# Fitting an antibody to a GntR-type protein, one replacement at a time

The surface this antibody covers is built around the end of a helix and the loop that follows it, flanked by residues near the N-terminus and a stretch from much later in the chain. It belongs to an HTH gntR-type domain-containing protein.

Target sequence: MELGDWLRVDMKAGKPLFDQLRTQVIEGVREGALPPGTRLPTVRELAGQLGVAVNTVARGYRELESAAIIETRGRFGTFVARYDPTDAAMAAAAREYVRVARGLGLDKADAVRYIESVPDE

The binder is an antibody Fv, with a heavy and a light variable domain. Residues are numbered sequentially along each chain, not by an antibody convention.

Starting design: VH: QVQLQESGPGLVKPSQTLSLTCSFSGFSSPLSDQAAGWIRQPSGKGLEWLAYITSLEFEAYNPSLKSRLTISKDTSKNQVSLKITSVTAADTAVYFCARLLRGAFDYWGQGTLVTVSS VL: DIQMTQSTSSLSASVGDRVTITCRASQRIDGNLAWYQQKPGKAVKLLIYYADRLQSGVPSRFSGSGSGTDYTLTISSLQQEDFATYFCQQNKDLPLTFGQGTKLEIK

Structure prediction before any mutation:
Amino acid sequence: MELGDWLRVDMKAGKPLFDQLRTQVIEGVREGALPPGTRLPTVRELAGQLGVAVNTVARGYRELESAAIIETRGRFGTFVARYDPTDAAMAAAAREYVRVARGLGLDKADAVRYIESVPDE
Amino acid sequence: QVQLQESGPGLVKPSQTLSLTCSFSGFSSPLSDQAAGWIRQPSGKGLEWLAYITSLEFEAYNPSLKSRLTISKDTSKNQVSLKITSVTAADTAVYFCARLLRGAFDYWGQGTLVTVSS
Amino acid sequence: DIQMTQSTSSLSASVGDRVTITCRASQRIDGNLAWYQQKPGKAVKLLIYYADRLQSGVPSRFSGSGSGTDYTLTISSLQQEDFATYFCQQNKDLPLTFGQGTKLEIK
């Protein structure tokens, strides 16, 4: 299965193409349609499959890599990472929150109280 | 709280089309953001994956039944459906729907028995 | 297709026993493996995903391990409610495939 056939990139959707690519890869990884360890096409290959600019795909891949959703293994290529993207993202956010709280002199109980005070959206 | 519930005909005659529906309830996200699939189990036998449909509505089918299967999603009704054409006695089984997440089926319905008999 | 083999179809054990159930894939699946529990009259329950990650709400006596082609489900101290049939399932490649099942029975 080619990734370009699976993706639903829409030039008319009003969202940037790199963000559509990023969001859709995240959903595929999260659901398991793109299992951990799956090799992704090169940036150039995927750009060809989708009919979009190389820089669009390159930006999408960089953002996915910085979020630990995909990983580069040197000359072996780019692969879906083994971790659940929700868990990784939430763990990183939690670490940053605790860091900020400690820098302000809050203990863990105070930090939890602040989270509980955030209104539901 | 989270609940998947299968609905089906119970009894179907050979050569007819089997139609199954799965209702999703209690999830915090709408069905449009979720993936779902169908699995069946003949009496006293193992589990056989039939199909899934992703949040992007990409459809995947078991190739041993592919020409006979159609999976669809109706997000307005929070329902996922499966059709199996030209049924035979070999299609007699308990049919489960399930939510696909992390490559696994993390919530299952109770299953619905479908018997194919004259 | 990737075949999943559970070499033991039935296993007898007593409450309190440590039980290990094995599953072998016909090719490498890179930890893309789940374990399920099935009891008569109840919905199938996910226990383990990604070979070793415990599903929310599943007791900690359940654990998964393995890599490559060989995977195990371990119950560290068997409880009365653990008598059931256990299936493995791979998600490395389509079609998704299950093992034949291992029925865990009271000795």
């Amino acid at each position: 299965m080619e990734l370009g056939d699976w993706l639903r990139v829409d030039m008319k959707a009003g969202k940037p193409l790199f963000d559509q690519l990023r969001t859709q890869v995240i959903e595929g990884v999260r659901e398991g349609a793109l299992p951990p360890g799956t090799r992704l096409p090169t940036v150039r290959e995927l750009a060809g499959q989708l009919g979009v600019a190389v820089n669009t795909v390159a930006r999408g891949y960089r953002e996915l890599e910085s979020a630990a959703i995909i990983e580069t293994r040197g000359r072996f290529g780019t692969f879906v990472a083994r971790y659940d993207p929700t868990d990784a993202a939430m763990a990183a956010a939690a670490r940053e929150y605790v860091r900020v709280a400690r820098g302000l002199g809050l203990d863990k109980a105070d930090a939890v109280r602040y989270i509980e005070s955030v209104p539901d959206e | 709280q989270v609940q998947l519930q299968e609905s089906g005909p119970g009894l179907v005659k050979p050569s007819q089309t089997l139609s199954l529906t799965c209702s999703f309830s209690g999830f915090s996200s709408p069905l449009s953001d979720q993936a779902a699939g169908w699995i069946r189990q003949p009496s006293g036998k193992g589990l056989e994956w039939l199909a899934y449909i992703t949040s992007l509505e990409f459809e995947a089918y078991n190739p041993s039944l592919k020409s006979r299967l159609t999976i669809s999603k109706d997000t307005s009704k929070n329902q996922v459906s499966l059709k199996i054409t030209s049924v035979t006695a070999a299609d007699t089984a308990v049919y489960f729907c399930a939510r696909l997440l992390r490559g696994a089926f993390d919530y299952w319905g109770q299953g619905t028995l479908v018997t194919v008999s004259s | 297709d990737i075949q999943m083999t559970q070499s033991t179809s039935s296993l007898s054990a007593s409450v309190g026993d440590r039980v290990t159930i094995t599953c072998r894939a016909s090719q490498r699946i890179d930890g893309n493996l789940a374990w399920y529990q099935q009891k008569p009259g109840k919905a199938v329950k996910l226990l383990i995903y990604y070979a070793d990650r415990l599903q929310s709400g599943v007791p900690s006596r359940f654990s998964g391990s393995g890599s490559g082609t060989d995977y195990t489900l371990t119950i560290s101290s068997l409880q009365q409610e653990d008598f059931a049939t256990y299936f493995c399932q791979q998600n490395k490649d389509l079609p998704l495939t299950f093992g034949q099942g291992t029925k865990l029975e009271i000795k």

Every structure here is predicted, and every change in binding is a computational model's estimate, not a measurement. Each trial makes one replacement in the running best and is compared with it.

## Light Asn32→Tyr

Light Asn32, in CDR-L1, hydrogen-bonds to the backbone of target Pro36. What happens with tyrosine in its place?

The modelled interface deteriorates sharply, and the starting design stays. The complex cannot be placed reliably, so there are no trustworthy contacts to explain the loss.

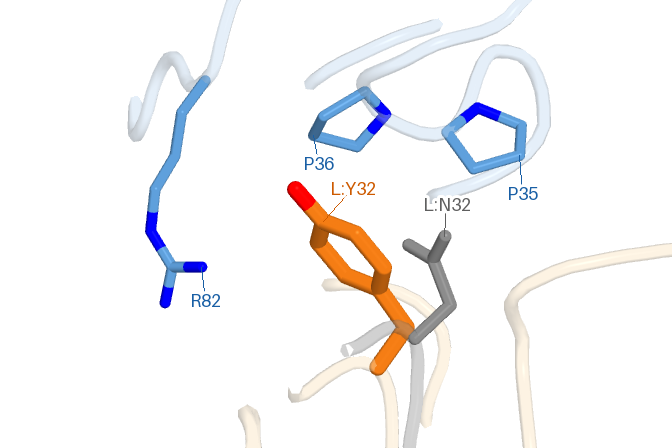
Light Asn32→Tyr, with the old side chain in gray, the new one in orange, and target Pro35, Pro36 and Arg82 in blue. These views use one predicted model apiece and draw its polar contacts as dashes; the text follows the consensus of the predictions, so the two can differ.

## Heavy Phe58→Arg

In CDR-H2, heavy Phe58 rests against target Met1 and Trp6. How does arginine compare?

Predicted affinity increases, and the replacement joins the running best. Arginine lies against target Trp6 and Arg8 and hydrogen-bonds to Gln24 and the Trp6 backbone. Elsewhere, heavy Asp33, heavy Leu56 and light Tyr49 gain contacts, while light Asp30 loses its bond to target Arg82. The added interactions probably outweigh the repulsion from target Arg8's nearby positive charge.

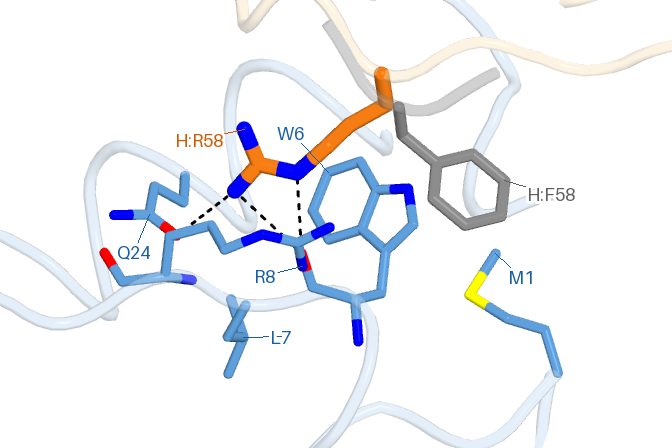
Heavy Phe58→Arg among target Met1, Trp6, Arg8 and Gln24.

## Heavy Ser55→Tyr

Heavy Ser55, also in CDR-H2, hydrogen-bonds to target Glu31 through both backbone and side chain. Can tyrosine's hydroxyl do the same job?

Predicted affinity is far lower, and serine stays. No dependable binding arrangement emerges, so it is only a guess that the ring is too large.

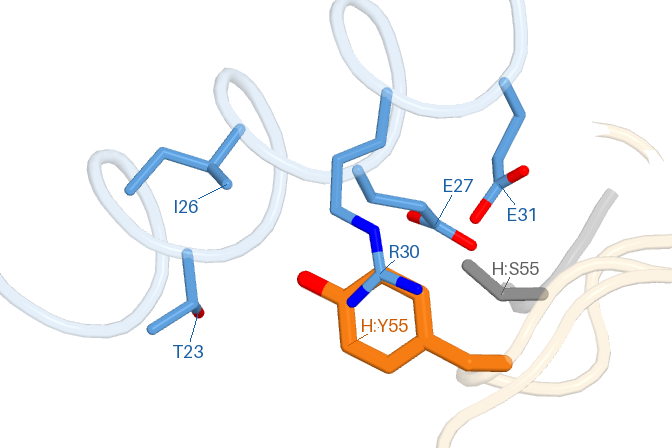
Heavy Ser55→Tyr beside target Glu27, Arg30 and Glu31.

## Heavy Ser55→His

What about histidine, a smaller polar ring, where heavy Ser55 bonds to target Glu31?

The modelled interaction gets much weaker. Histidine touches target Glu27 and Glu31 and keeps the backbone bond, but the side-chain bond disappears, as does heavy Leu56's contact with Glu27. Extra touching seems a poor exchange for a well-placed hydroxyl.

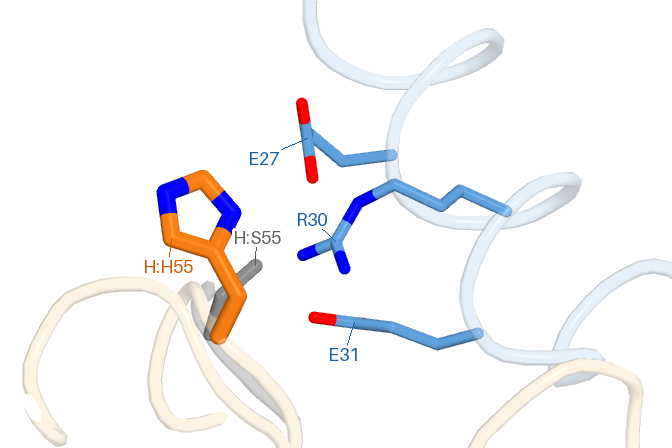
Heavy Ser55→His with target Glu27, Arg30 and Glu31.

## Heavy Asp33→Asn

Heavy Asp33, in CDR-H1, uses its backbone to hydrogen-bond to target Arg30. Does swapping it for neutral asparagine matter?

Predicted affinity is essentially unchanged, and the running best keeps aspartate. Asparagine makes the same bond, which likely explains the tolerance, although light Tyr50 loses a backbone bond to target Arg82.

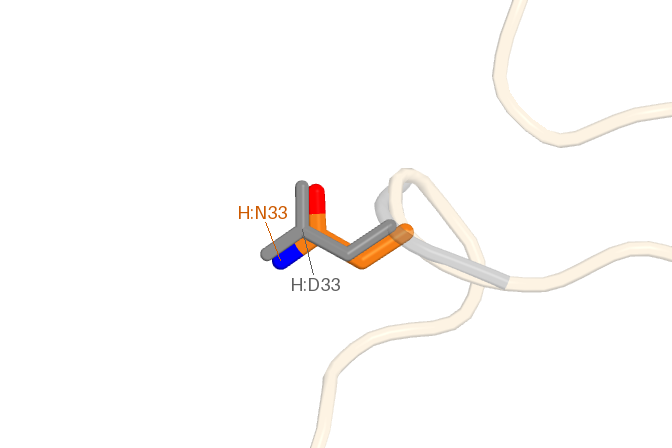
Heavy Asp33→Asn, with no target residue near enough to draw.

## Heavy Ala35→Thr

Heavy Ala35, in CDR-H1, sits against target Glu31. What does a larger, hydroxyl-bearing threonine do there?

The design is far inferior by the score. Threonine does hydrogen-bond to Glu31, but heavy Leu56 loses target Glu27 and heavy Arg58 loses target Gln24. The added bulk may shift the helix away from CDR-H2.

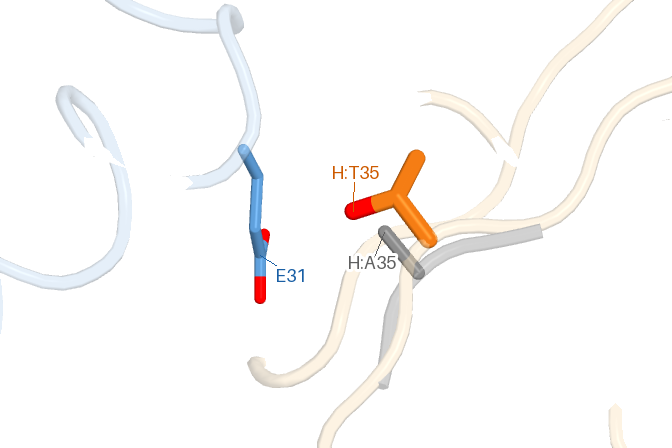
Heavy Ala35→Thr next to target Glu31.

## Heavy Leu56→Asp

In CDR-H2, heavy Leu56 nestles against target Trp6, Gln24 and Glu27. Would aspartate suit this partly polar patch?

Predicted affinity decreases. Aspartate gives up those contacts and only grazes target Arg8. A short, charged side chain probably cannot cover the tryptophan and its neighbours as leucine does.

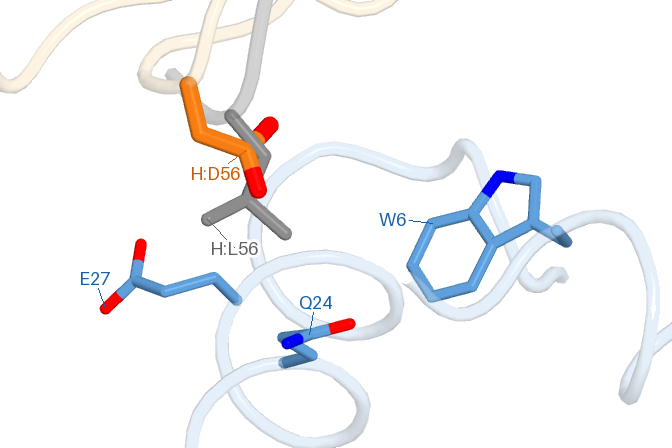
Heavy Leu56→Asp with target Trp6, Gln24 and Glu27.

## Light Tyr49→Arg

Light Tyr49, a framework residue, touches target Asp84 and hydrogen-bonds to it. How does a positive arginine fare opposite that acid?

The modelled interface deteriorates badly. The new arginine finds no lasting partner on the target. Heavy Arg102 gains a salt bridge to target Asp87 but loses its backbone bond to Glu31, and light Tyr50 moves from target Arg82 to Asp84. This wider rearrangement may be the cost.

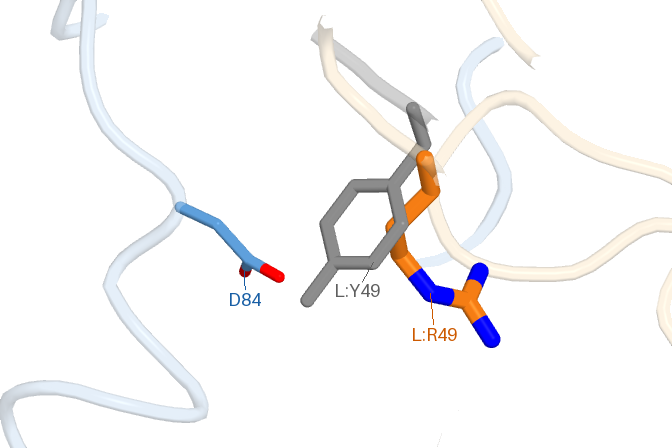
Light Tyr49→Arg beside target Asp84.

## Light Tyr50→Gln

Light Tyr50, in CDR-L2, leans on target Pro36 and Arg82, with hydrogen bonds to Arg82 and the Tyr83 backbone. Can glutamine stand in?

By the score the two are about level, and tyrosine stays. Glutamine merely brushes target Arg82 and Tyr83, and light Tyr49 loses hold of target Asp84. These contacts seem to contribute little, so their loss alone probably does not explain the previous trial.

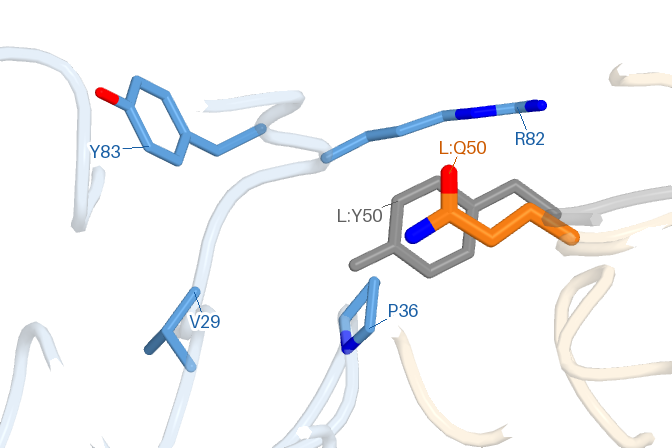
Light Tyr50→Gln among target Val29, Pro36, Arg82 and Tyr83.

## Heavy Leu56→Val

Heavy Leu56 spans target Trp6, Gln24 and Glu27. What if it becomes valine, still hydrophobic but shorter?

Predicted affinity is much lower. Valine reaches only Trp6, and heavy Arg58 trades its bond to target Gln24 for one to the Asp5 backbone. Leucine's reach appears to matter, though the contacts do not clearly explain why valine fares worse than aspartate.

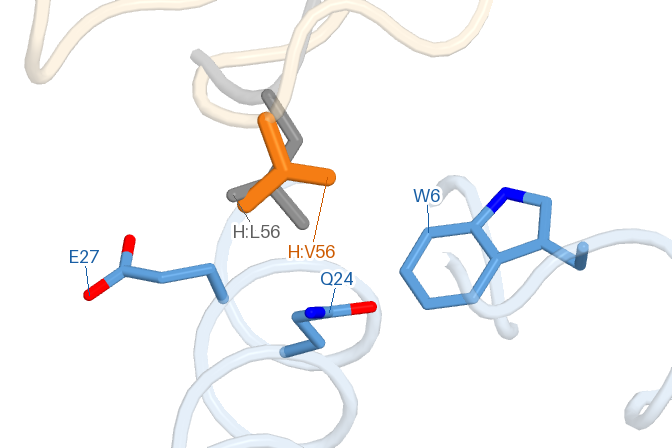
Heavy Leu56→Val with target Trp6, Gln24 and Glu27.

## Heavy Ser55→Arg

Heavy Ser55 bonds to target Glu31, with Glu27 a helical turn away. Is arginine a match for these acids?

The modelled interaction gets far weaker. Arginine forms a salt bridge with Glu27 and keeps the backbone bond to Glu31, but lacks serine's side-chain bond. It also approaches positively charged target Arg30, and heavy Leu56 comes off target Trp6. Again, a larger residue seems to disturb the fit.

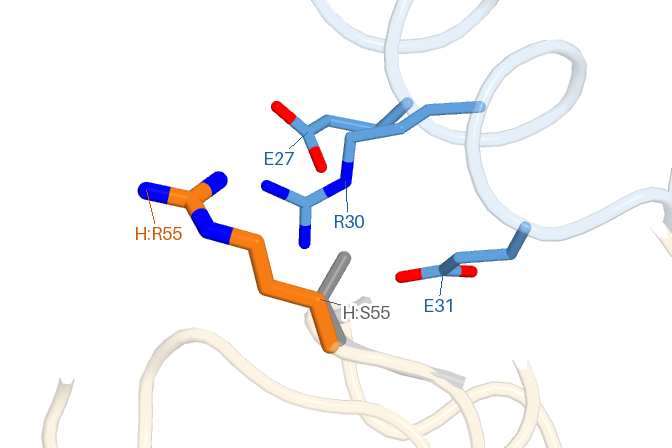
Heavy Ser55→Arg near target Glu27, Arg30 and Glu31.

## Heavy Leu100→Phe

Heavy Leu100, in CDR-H3, makes only glancing contact with target Glu31. What does phenylalanine change?

The modelled interface improves, and the running best now carries heavy Phe100 along with Arg58. The ring lies against target Glu31 and Gly32, while heavy Tyr52 gains contact with target Ala33 and heavy Leu101 with Glu31. Some light-chain contacts fall away, but filling space at the helix end probably counts for more.

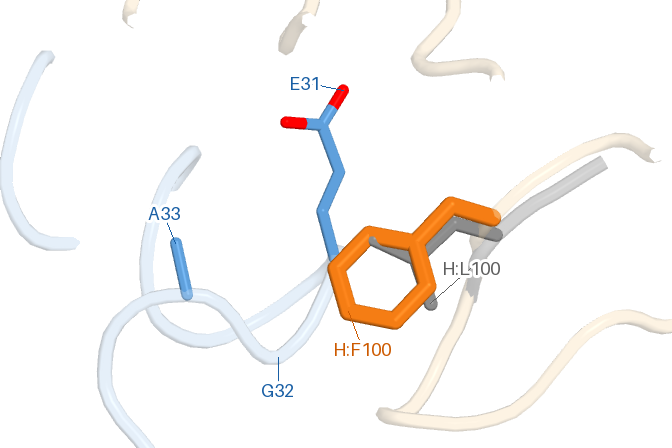
Heavy Leu100→Phe with target Glu31, Gly32 and Ala33.

## Heavy Phe100→Arg

Heavy Phe100 now covers target Glu31 and Gly32. How would arginine, with its hydrogen-bond donors, serve here?

Predicted affinity decreases steeply. Arginine bonds to the backbone of both residues, but the ring's packing goes, along with the new contacts of heavy Tyr52 and Leu101. This spot appears to favor a broad nonpolar surface.

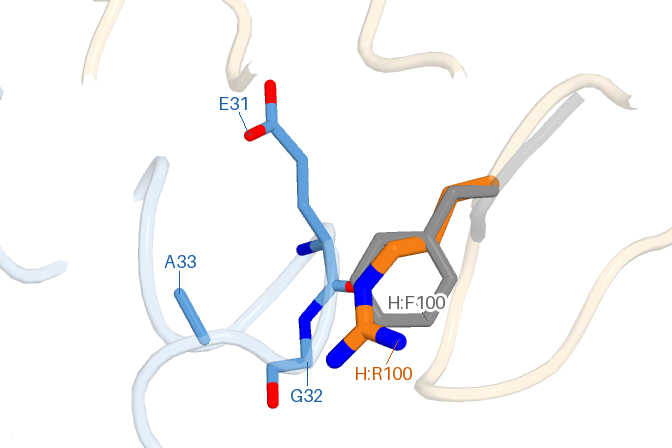
Heavy Phe100→Arg beside target Glu31, Gly32 and Ala33.

## Heavy Ser55→Trp

Heavy Ser55 still hydrogen-bonds to target Glu31. What does tryptophan do in its place?

The result is markedly inferior by the score. The predicted complex is too uncertain to read contacts from, but the outcome is consistent with little room at this position.

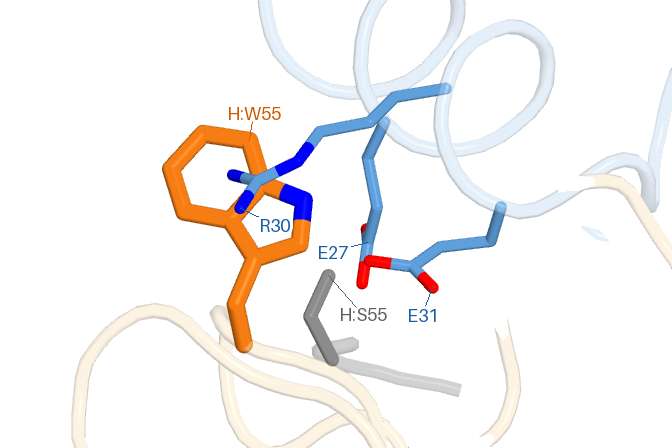
Heavy Ser55→Trp with target Glu27, Arg30 and Glu31.

## Heavy Arg58→Asn

Heavy Arg58 engages target Trp6 and Gln24 while lying against the like-charged Arg8. What follows from a neutral asparagine?

The modelled interaction gets much weaker. Asparagine still touches Trp6 and bonds to its backbone, but no longer reaches Arg8 or Gln24. Length seems to be worth more than relief from repulsion.

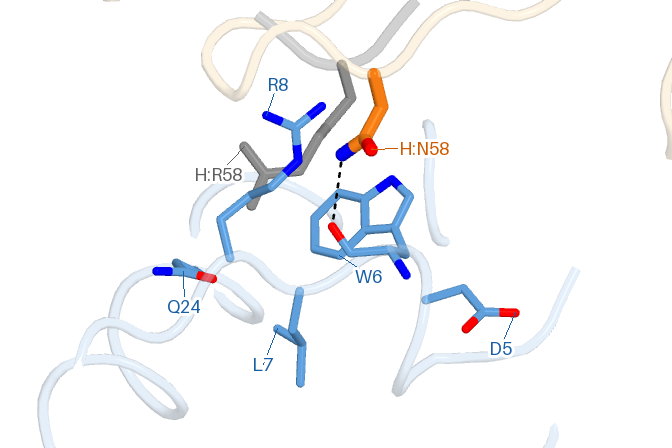
Heavy Arg58→Asn among target Trp6, Arg8 and Gln24.

## Heavy Arg102→His

In CDR-H3, heavy Arg102 bonds backbone to backbone with target Arg30 and Glu31 and forms a salt bridge with Asp84. How does histidine compare?

Predicted affinity holds about steady, and arginine stays. Histidine keeps the backbone bonds and drops the Asp84 contact, suggesting that the main chain does most of the work.

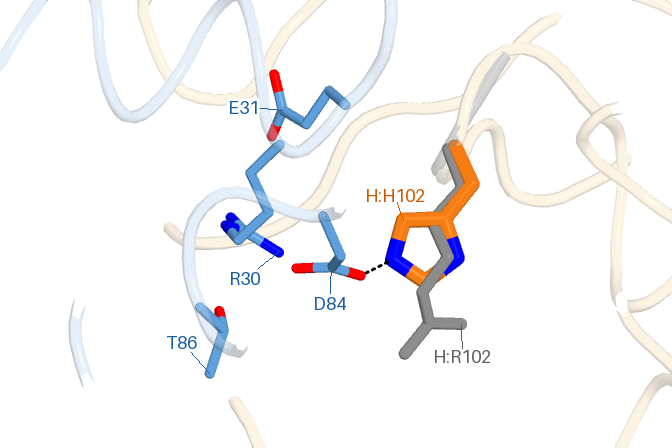
Heavy Arg102→His with target Arg30, Glu31, Asp84 and Thr86.

## Heavy Phe58→Arg and Leu100→Phe together

The overall best design carries these two replacements. Its predicted affinity is far higher than the starting design's, and its interface is modelled with confidence.

Final design: VH: QVQLQESGPGLVKPSQTLSLTCSFSGFSSPLSDQAAGWIRQPSGKGLEWLAYITSLEREAYNPSLKSRLTISKDTSKNQVSLKITSVTAADTAVYFCARFLRGAFDYWGQGTLVTVSS VL: DIQMTQSTSSLSASVGDRVTITCRASQRIDGNLAWYQQKPGKAVKLLIYYADRLQSGVPSRFSGSGSGTDYTLTISSLQQEDFATYFCQQNKDLPLTFGQGTKLEIK

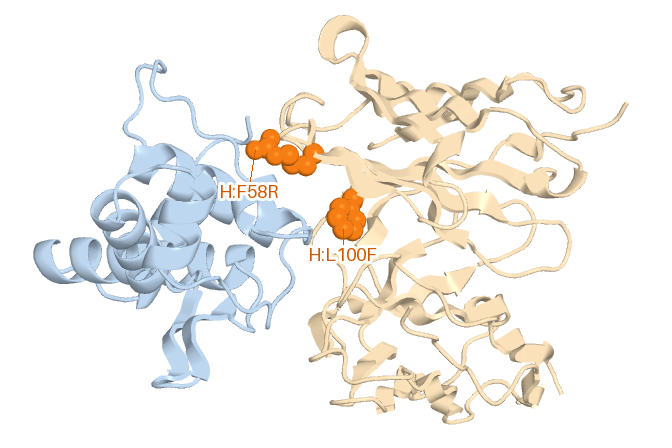
The whole final complex, with the target in pale blue, the binder in pale orange, and heavy Arg58 and Phe100 as orange spheres.

## What this target wants from a binder

The predictions favor a close heavy-chain fit around target Glu31 at the helix end. That means a small alanine at heavy 35, a short hydrogen-bonding serine at heavy 55, an aromatic ring at heavy 100, and backbone bonds from heavy 102 and 103. On the neighbouring patch around target Trp6 and Gln24, they favor reach: leucine at heavy 56, and at heavy 58 an arginine that both packs and hydrogen-bonds.

Heavy 33, heavy 102 and light 50 each tolerate the one alternative tried, without predicted gain. The models argue against enlarging heavy 35 or 55, shortening heavy 56 or 58, placing arginine at heavy 100 or light 49, and putting tyrosine at light 32. In these predictions, a new hydrogen bond or salt bridge does not pay when it displaces the central contacts around it.